Changes to an antibody Fv against an actinomycete STAS domain protein

The starting design is an antibody Fv that sits across a helical face and neighbouring loops of its target, a STAS domain-containing protein from Actinomycetes. Nothing has been tested at the bench: all structures and binding outcomes are computed.

Target sequence, possibly one domain of the protein: MSLTWTTPQPGVARVHVAGDLDYDSADALTSGVDDRVRIGDLRELRVDCSDLAYCDSYGLSSLLMVRRRTASAGVPMHLDNRGPGLERLLRVTKTLDHLTGGTAGVREEQFDS

Starting design: VH: EVQLVESGGGLVQPGGSLRLSCAASGFTFDDYSVSWVRQAPGKGLEWVATIYLYNGKTYYLDSVKGRFTISRDSSKNTLYLQMNSLRAEDTAVYYCAPGLYVGMGYWGQGTLVTVSS VL: DIQMTQSPSSLSASVGDRVTITCKASQNIGYNLAWYQQKPGKAPKTLIYLAAFLYTGVPSRFSGSGSGTDFTLTISSLQPEDFATYFCLQDYPKPSTFGQGTKVEIK

Folding the sequences together gives this model.
Amino acid sequence: MSLTWTTPQPGVARVHVAGDLDYDSADALTSGVDDRVRIGDLRELRVDCSDLAYCDSYGLSSLLMVRRRTASAGVPMHLDNRGPGLERLLRVTKTLDHLTGGTAGVREEQFDS
Amino acid sequence: EVQLVESGGGLVQPGGSLRLSCAASGFTFDDYSVSWVRQAPGKGLEWVATIYLYNGKTYYLDSVKGRFTISRDSSKNTLYLQMNSLRAEDTAVYYCAPGLYVGMGYWGQGTLVTVSS
Amino acid sequence: DIQMTQSPSSLSASVGDRVTITCKASQNIGYNLAWYQQKPGKAPKTLIYLAAFLYTGVPSRFSGSGSGTDFTLTISSLQPEDFATYFCLQDYPKPSTFGQGTKVEIK
């Protein structure tokens, strides 16, 4: 798996995820996002999934952790260019709306109920 | 309907071998990791082995490494646990489960392995 | 290896009680924690994945919280069918480890 970070606009981070998002690679994505959130000037995160070949349960875990981290920081997250495999995974696990539910700002997840 | 069915358990002498099967219906194993988990009578749960189906990577509990082998037959949508050099402490009900913490939390009913002289 | 410590090891409660079970990891595991329910003679049933997501069909009286090292399973109003043993699991990194279990008994 490889990650390519770009800044298409001030305050917007784009990460292009290529290859497999799985047990061996999941931490690289979450660590990269944590680094950018910690800087403190991030206003929006774009995850480009156009070359994401495979995503398993640990890859899904990393996407969910990214969503929680960005939500806690008030940073909207988008999963752009999702392929059919990722779409199916998100629908079967009922995580699609959570990861793409489109809430700008600080709306919290319903983790406790 | 999604189902997992474990089979192949039984009574075996120490040093013997068994092959457990986990057959899936209603979904394909190829999309996720699958794990074997065991429970000795009256005891808690213990993770035994995992296979990541996309890349074939395997991980084992230290006490079973070198004795147990997890594999699959994708043509039959079936997972196997080959257990060699069995010991009394391997006596347990063995479960298979895909993706232990991702919304695919279907457990089979388990198969009993008894290792006794 | 990561050790998972559940507390308490057992508890007695009445129908309608709020029940809280904790699980502590020996090192930071992020959100990689699940909760299971097991009744005698039955296979475990998944309750919660990724620390806080309810598995399909699990009643809303169950909730999970926490991240890093400290995690909590809460049953807001205990029902007769909730008397069972509950386990937490960390599944990253390998080896995966379960907590020792918490038995919830009728008072």
């Amino acid at each position: 798996m490889s990650l390519t970070w770009t800044t298409p606009q001030p305050g917007v981070a784009r990460v292009h995820v290529a290859g497999d998002l799985d047990y061996d690679s999941a931490d690289a994505l979450t660590s990269g996002v944590d680094d950018r959130v910690r800087i403190g000037d991030l206003r929006e995160l774009r995850v480009d999934c156009s070359d994401l070949a495979y995503c398993d349960s640990y890859g899904l875990s990393s996407l969910l952790m990214v969503r929680r981290r960005t939500a806690s920081a008030g940073v909207p997250m988008h999963l752009d260019n999702r392929g059919p495999g990722l779409e199916r995974l998100l629908r079967v696990t009922k995580t699609l709306d959570h990861l793409t539910g489109g809430t700008a700002g600080v709306r919290e997840e319903q983790f406790d109920s | 309907e999604v189902q997992l069915v474990e089979s192949g358990g039984g009574l075996v002498q120490p040093g013997g071998s068994l092959r457990l099967s986990c057959a899936a219906s209603g979904f394909t194993f190829d999309d996720y990791s699958v794990s074997w988990v065991r429970q000795a009578p009256g005891k808690g749960l213990e993770w035994v082995a995992t296979i990541y189906l996309y890349n074939g990577k395997t991980y084992y509990l230290d006490s079973v490494k070198g004795r147990f082998t997890i594999s699959r037959d994708s043509s039959k949508n079936t997972l196997y646990l080959q257990m060699n050099s069995l010991r009394a402490e391997d006596t347990a009900v063995y479960y298979c489960a895909p993706g232990l913490y991702v919304g695919m939390g279907y457990w089979g009913q388990g198969t009993l392995v008894t290792v006794s002289s | 290896d990561i050790q998972m410590t559940q507390s308490p090891s057992s508890l007695s409660a009445s129908v309608g009680d709020r029940v809280t079970i904790t699980c502590k990891a020996s090192q930071n595991i992020g959100y990689n924690l699940a909760w299971y329910q097991q009744k005698p003679g039955k296979a475990p049933k998944t309750l919660i994945y990724l620390a806080a997501f309810l598995y399909t069909g699990v009643p809303s009286r169950f909730s999970g919280s926490g991240s890093g090292t400290d995690f909590t399973l809460t049953i807001s109003s205990l029902q007769p069918e909730d008397f069972a043993t509950y386990f937490c699991l960390q599944d990253y990194p390998k080896p995966s480890t379960f907590g020792q279990g918490t038995k919830v008994e009728i008072k």

Numbering is sequential along each chain, and binder residues are marked VH or VL. CDR-H2 lies against the target loops carrying D20, Y23, D24 and Y54. CDR-L3 meets target Y23, D27 and Y58, while CDR-L1 and CDR-L2 cover the target helix bearing S61, L64, M65 and R68. Each mutant is built on the running best and compared with it.

Mutant 1. VL L50Y changes a CDR-L2 leucine that rests on target S61 and L64. Computed binding goes down. The mutant has no reliable pose, so its contacts are unknown, but a tyrosine ring may be too bulky this close to the helix.

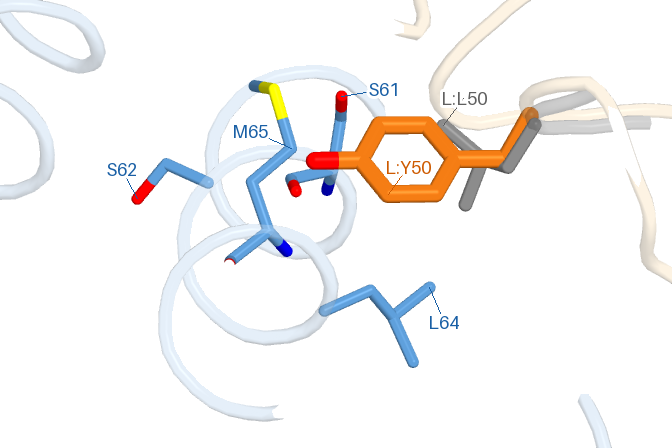
VL L50Y laid onto the earlier pose near target S61, L64 and M65, with the old side chain gray, the new one orange and target residues blue. These views use one predicted model apiece and draw its polar contacts as dashes; the discussion ignores those that don't recur across predictions.

Mutant 2. VL L50I puts an isomer in place of the same leucine, beside target S61 and L64. It is a poorer predicted binder, and its placement is uncertain. Isoleucine is just as hydrophobic but branches nearer the backbone, which suggests that shape matters here.

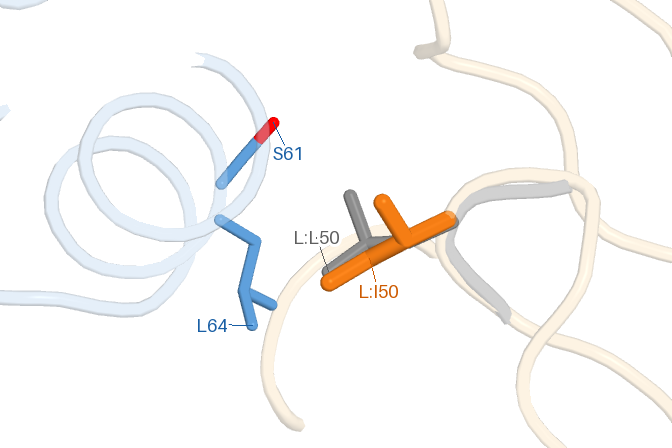
VL L50I laid onto the earlier pose, with target S61 and L64.

Mutant 3. VH Y54V replaces a CDR-H2 tyrosine that hydrogen-bonds to target D20 and leans on target D20 and Y54. The mutant ranks worse. No dependable pose emerges; valine is short and has no polar group, so it probably cannot make either contact.

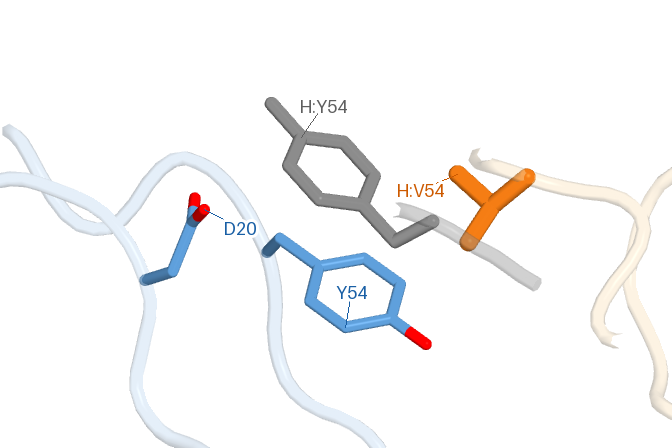
VH Y54V with target D20 and Y54.

Mutant 4. VL P93R changes a CDR-L3 proline that only grazes target Y23. Computed binding goes up sharply. The arginine lies against target Y23 and forms a salt bridge with target D27, likely supplying a charge that this acidic patch favors. Elsewhere, VH Y54 shifts toward target D22, the VL Y31 backbone hydrogen-bonds to target S61, and VL Y92 leaves target Y23 and Y58. This mutant becomes the running best.

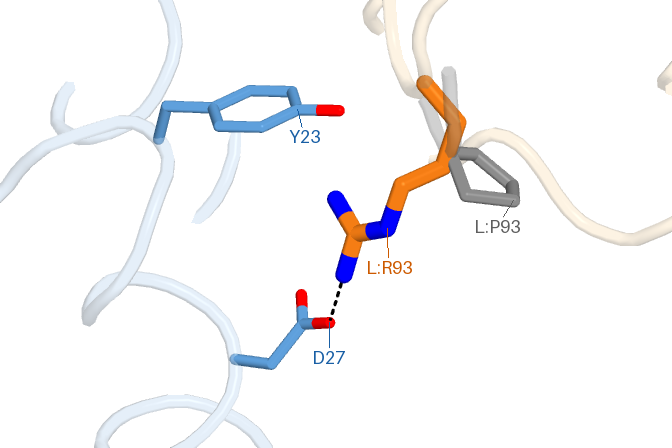
VL P93R with target Y23 and D27.

Mutant 5. VH Y54V is tried in the new background, where the tyrosine hydrogen-bonds to target D22 and touches target Y54. It is predicted to diminish binding greatly, and the pose is again unreliable. A small nonpolar side chain seems ill suited to these aspartate-rich loops.

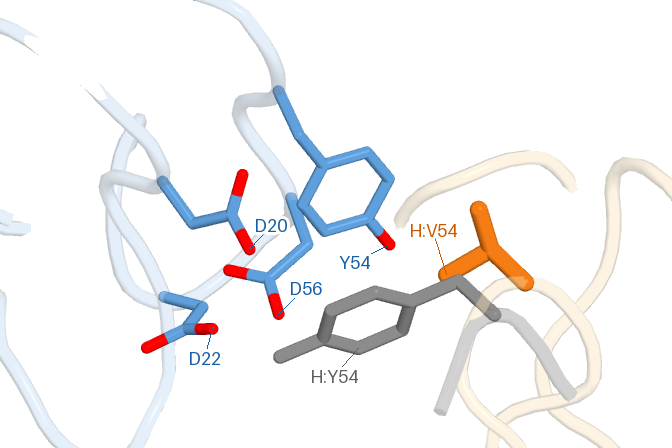
VH Y54V with target D20, D22, Y54 and D56.

Mutant 6. VL N32L/R93P replaces the CDR-L1 asparagine that hydrogen-bonds to target S61 and reverts the arginine that pairs with target D27. The mutant ranks far worse. The leucine contacts target S57, Y58 and S61 without the hydrogen bond, and the proline only brushes target Y23. Given mutant 4, losing the arginine could explain much of the drop, leaving the leucine's share unknown.

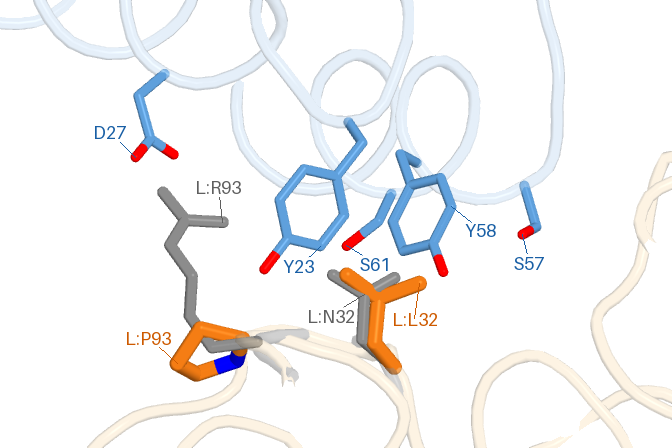
VL N32L/R93P with target Y23, D27, S57, Y58 and S61.

Mutant 7. VL Y31D/F53I changes two aromatics. VL Y31 covers target S61, L64 and M65, and VL F53 touches target L64, K94, T95 and H98. The result is a much poorer predicted binder that cannot be placed with confidence. Stripping both rings from around target L64 probably loses hydrophobic contact, and aspartate would be costly to bury, though the two effects cannot be separated.

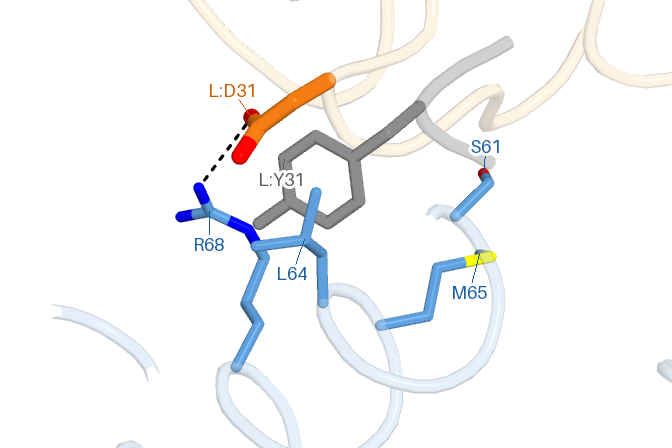
VL Y31D with target S61, L64, M65 and R68.

Mutant 8. VH Y54R with VL Y92R exchanges two tyrosines, the first hydrogen-bonded to target D22 and resting on target Y54, the second hydrogen-bonded to target D27. The pair is predicted to boost binding. VH R54 forms a salt bridge with target D20 and still lies along target Y54, while VL R92 joins VL R93 at target D27. Charge pairing is the likely reason, but neither change can be credited alone. Both are carried forward.

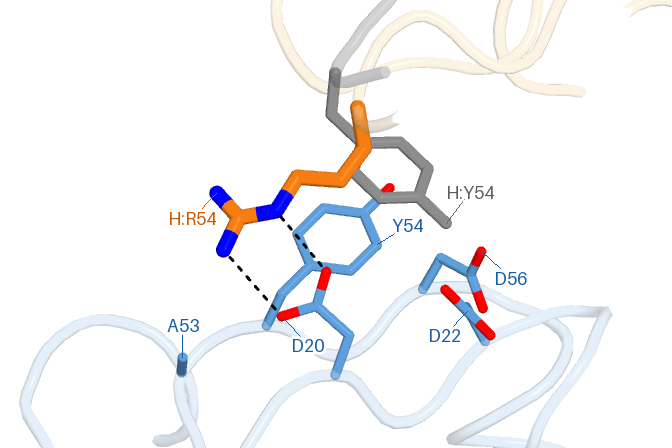
VH Y54R with target D20, D22, A53, Y54 and D56.

Mutant 9. VL K94G removes a CDR-L3 lysine that lies against target Y23 and hydrogen-bonds to it through the backbone. Computed binding goes down steeply. Glycine holds no lasting contact, and the neighbouring VL R93 loses its salt bridge to target D27. The lysine may help hold the loop in place, a job for which flexible glycine is poorly suited.

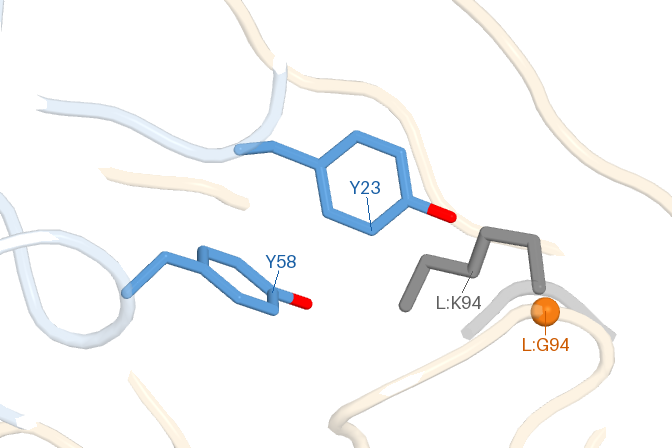
VL K94G with target Y23 and Y58.

Mutant 10. VL G30N adds a side chain to a CDR-L1 position that scarcely reaches target M65. This is a better predicted binder. The asparagine settles against the methionine with no other contacts changing, so it probably fills a little empty space beside the helix. The mutant becomes the running best.

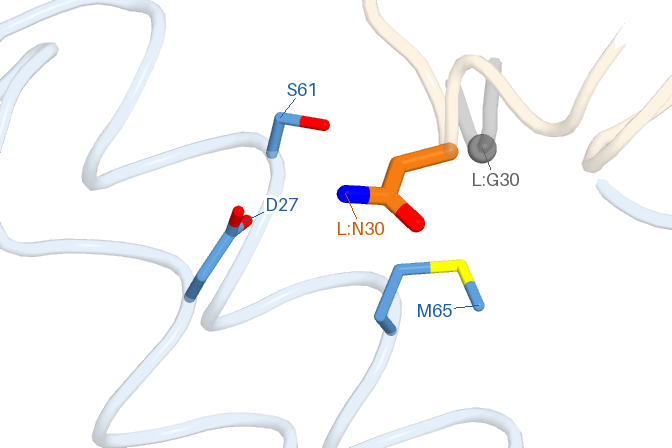
VL G30N with target D27, S61 and M65.

Mutant 11. VH Y59H with VL L50I changes a CDR-H2 tyrosine on target Y23 and the leucine now touching target L60, S61 and L64. The mutant ranks worse. Histidine keeps the Y23 contact, but isoleucine meets target S57 and L60 instead of S61 and L64. VL F53 also loses target L64, and framework residue VL Y49 loses its hydrogen bond to the target T93 backbone. Mutant 2 makes isoleucine the likelier cause, without clearing histidine.

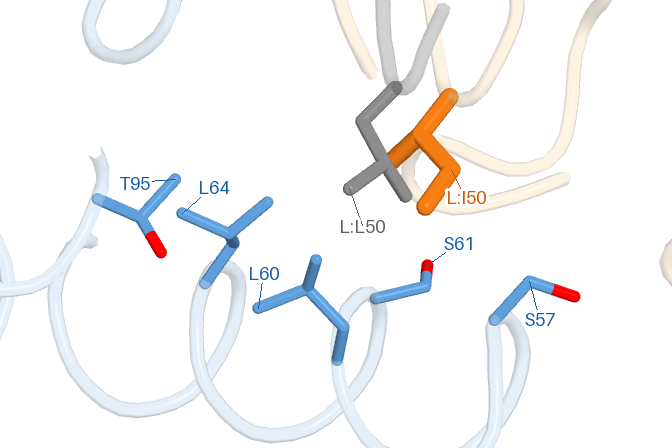
VL L50I with target S57, L60, S61, L64 and T95.

Mutant 12. VH L100D puts a charge at a CDR-H3 position with no stable target contact. Computed binding stays about level. The aspartate also stays clear of the target, which probably explains the tolerance. VH Y32 gains contact with target Y54 and D56, while VL Y31 and VL D91 lose some packing. The change is not kept.

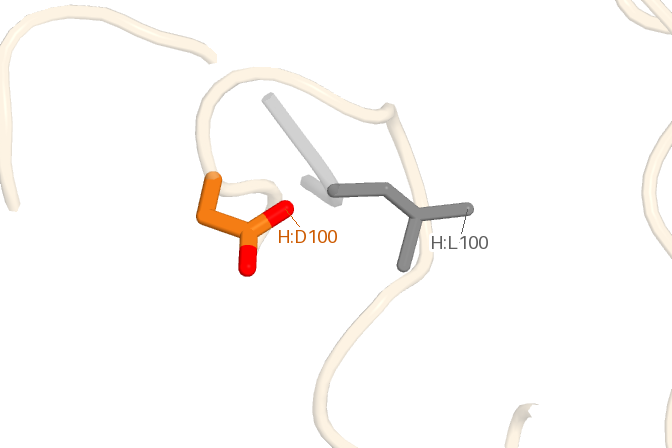
VH L100D, with no target residue close enough to be drawn.

Mutant 13. VH Y59D with VL F53P replaces the ring on target Y23 and the ring on target L64, K94, T95 and F111. Together they are predicted to diminish binding. The aspartate hardly reaches target Y23, the proline only skims target T93, and hydrogen bonds from VH Y52 and the VL D91 backbone to target Y58 disappear, although VL K94 gains one. Lost aromatic packing at either site could be responsible.

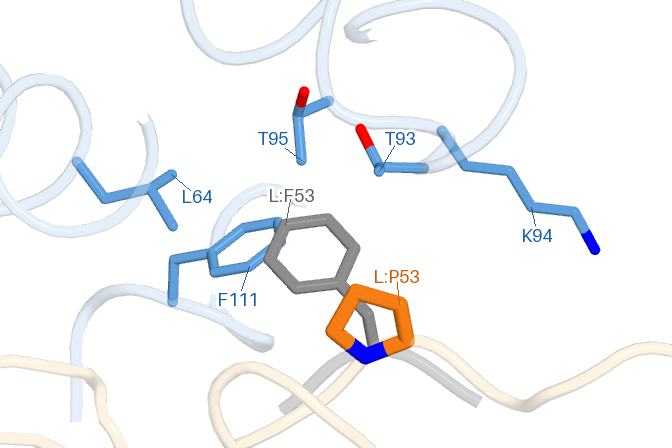
VL F53P with target L64, T93, K94, T95 and F111.

Mutant 14. VH R54F with VL F53E changes the arginine paired with target D20 and the phenylalanine beside target L64 and F111. The mutant ranks far worse and has no trustworthy pose. Phenylalanine cannot form the salt bridge, and glutamate brings charge to a largely nonpolar patch; either or both may account for the fall.

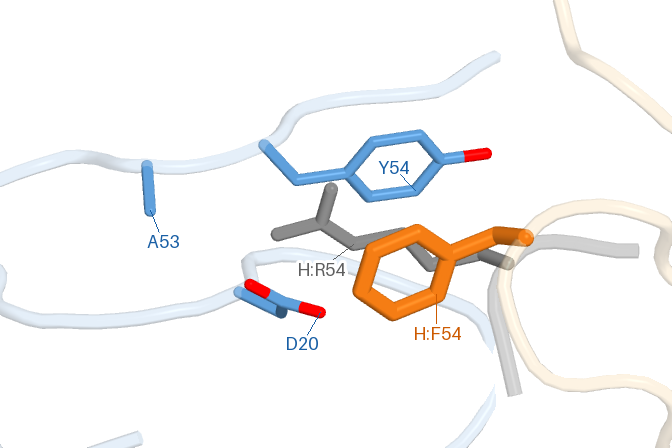
VH R54F laid onto the earlier pose, with target D20, A53 and Y54.

Mutant 15. VL F53Y/R92F adds a hydroxyl to the ring on target L64, K94, T95 and F111, and replaces an arginine paired with target D27. Computed binding goes down by a wide margin. The tyrosine keeps those contacts except target F111, while the new phenylalanine makes only glancing contact with target Y23, D27 and Y58. VH Y101 also loses target L89. The missing salt bridge is a plausible cause, though it is not isolated.

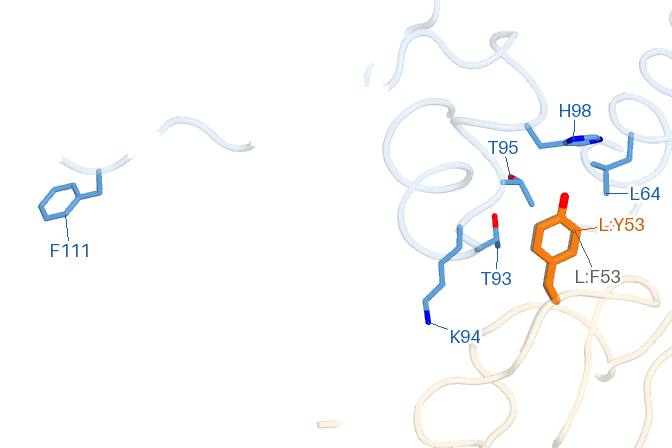
VL F53Y with target L64, T93, K94, T95, H98 and F111.

Mutant 16. VL L50W/A52I enlarges two CDR-L2 residues, the leucine on target L60, S61 and L64 and the alanine on target F111. It is a far poorer predicted binder. Tryptophan spreads over target S57, L60, L64 and T93 but loses S61. Isoleucine only brushes target H98, and neither it nor VL Y31 holds target F111. The added bulk may disturb a close fit.

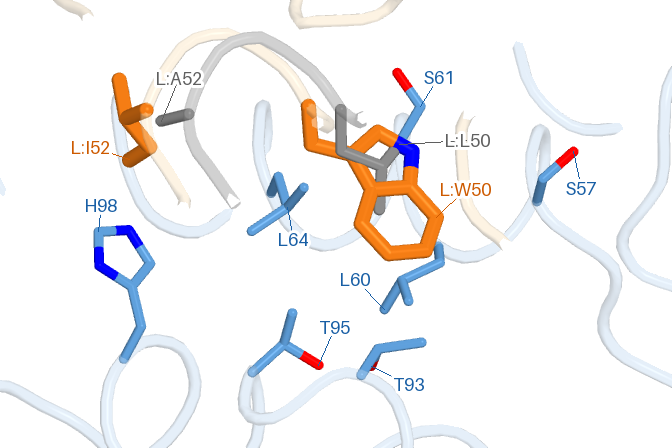
VL L50W/A52I with target S57, L60, S61, L64, T93, T95 and H98.

Mutant 17. VH Y52F removes the hydroxyl from a CDR-H2 tyrosine that sits against target Y23 and Y58 and hydrogen-bonds to the latter. The mutant ranks about the same. The ring keeps both contacts, and VL K94 gains a hydrogen bond to target Y58 as the VL D91 backbone loses one. The hydroxyl appears dispensable, but the running best stays as it is.

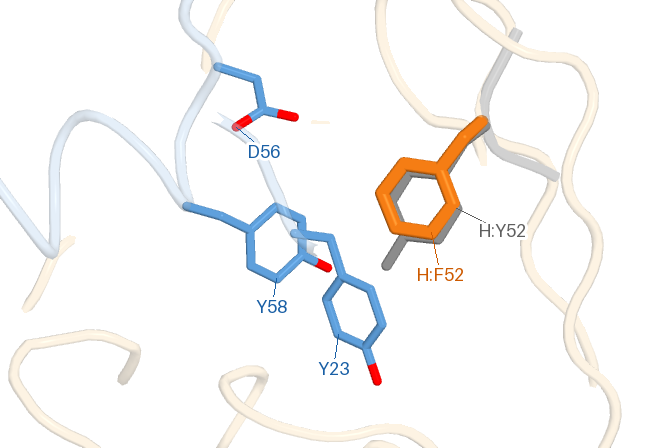
VH Y52F with target Y23, D56 and Y58.

Mutant 18. VL D91V/R92L replaces a CDR-L3 aspartate that hydrogen-bonds to target Y58 through both backbone and side chain, along with the adjacent arginine paired with target D27. The changes are predicted to diminish binding severely. No credible pose is found. Neither nonpolar side chain can supply the polar contacts of the one it replaces, which likely explains the result.

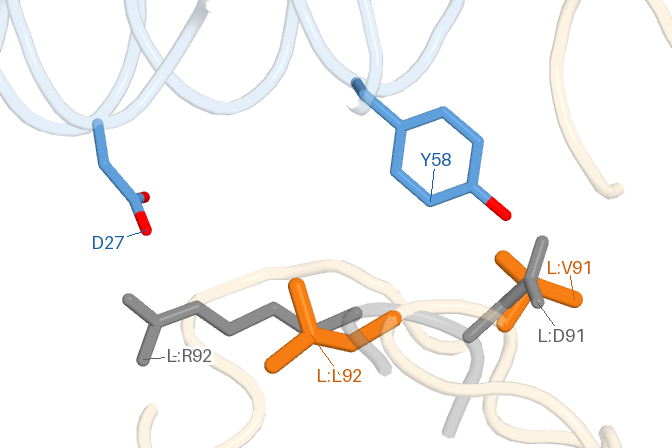
VL D91V/R92L with target D27 and Y58.

The best design overall is mutant 10, carrying VH Y54R and VL G30N/Y92R/P93R. It ranks far better than the start, and its interface is predicted with confidence.

Final design: VH: EVQLVESGGGLVQPGGSLRLSCAASGFTFDDYSVSWVRQAPGKGLEWVATIYLRNGKTYYLDSVKGRFTISRDSSKNTLYLQMNSLRAEDTAVYYCAPGLYVGMGYWGQGTLVTVSS VL: DIQMTQSPSSLSASVGDRVTITCKASQNINYNLAWYQQKPGKAPKTLIYLAAFLYTGVPSRFSGSGSGTDFTLTISSLQPEDFATYFCLQDRRKPSTFGQGTKVEIK

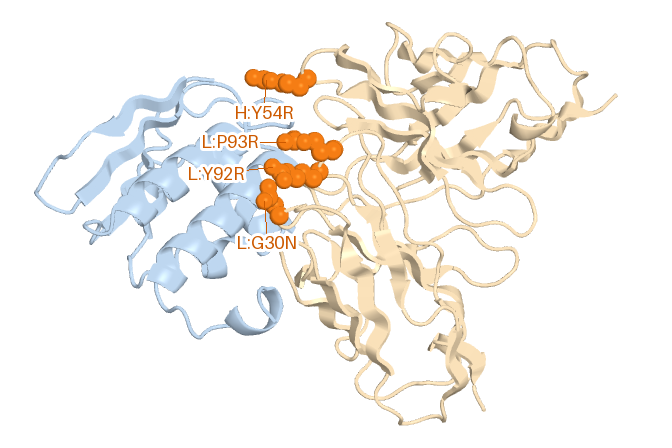
The final complex, target pale blue and binder pale orange, with side chains that differ from the start as orange spheres.

The predictions favor long, positively charged side chains facing the target's aspartates: VL R92 and R93 at target D27, VH R54 at target D20, and the original VH K57 at target D24. The evidence is cleanest for VL R93, since the other two arginines arrive together and VH K57 is never changed. Around target Y23 and Y58, they favor keeping VL K94, the hydrogen-bonding VL D91, and rings at VH 52 and VH 59, with phenylalanine serving as well as tyrosine at VH 52.

Along the helix from target L60 to R68 and out to target F111, the predictions favor a close, mostly hydrophobic fit: leucine at VL 50, aromatics at VL 31 and VL 53, and a small residue at VL 52. Asparagines complete this face, VL N30 against target M65 and VL N32 hydrogen-bonded to target S61. Support for several of these positions comes only from paired changes.

The predictions argue against bulkier or beta-branched residues at VL 50, valine at VH 54, and proline at VL 93 or glycine at VL 94. Less directly, they disfavor nonpolar residues opposite the target's aspartates and acidic residues in place of the rings around target L64.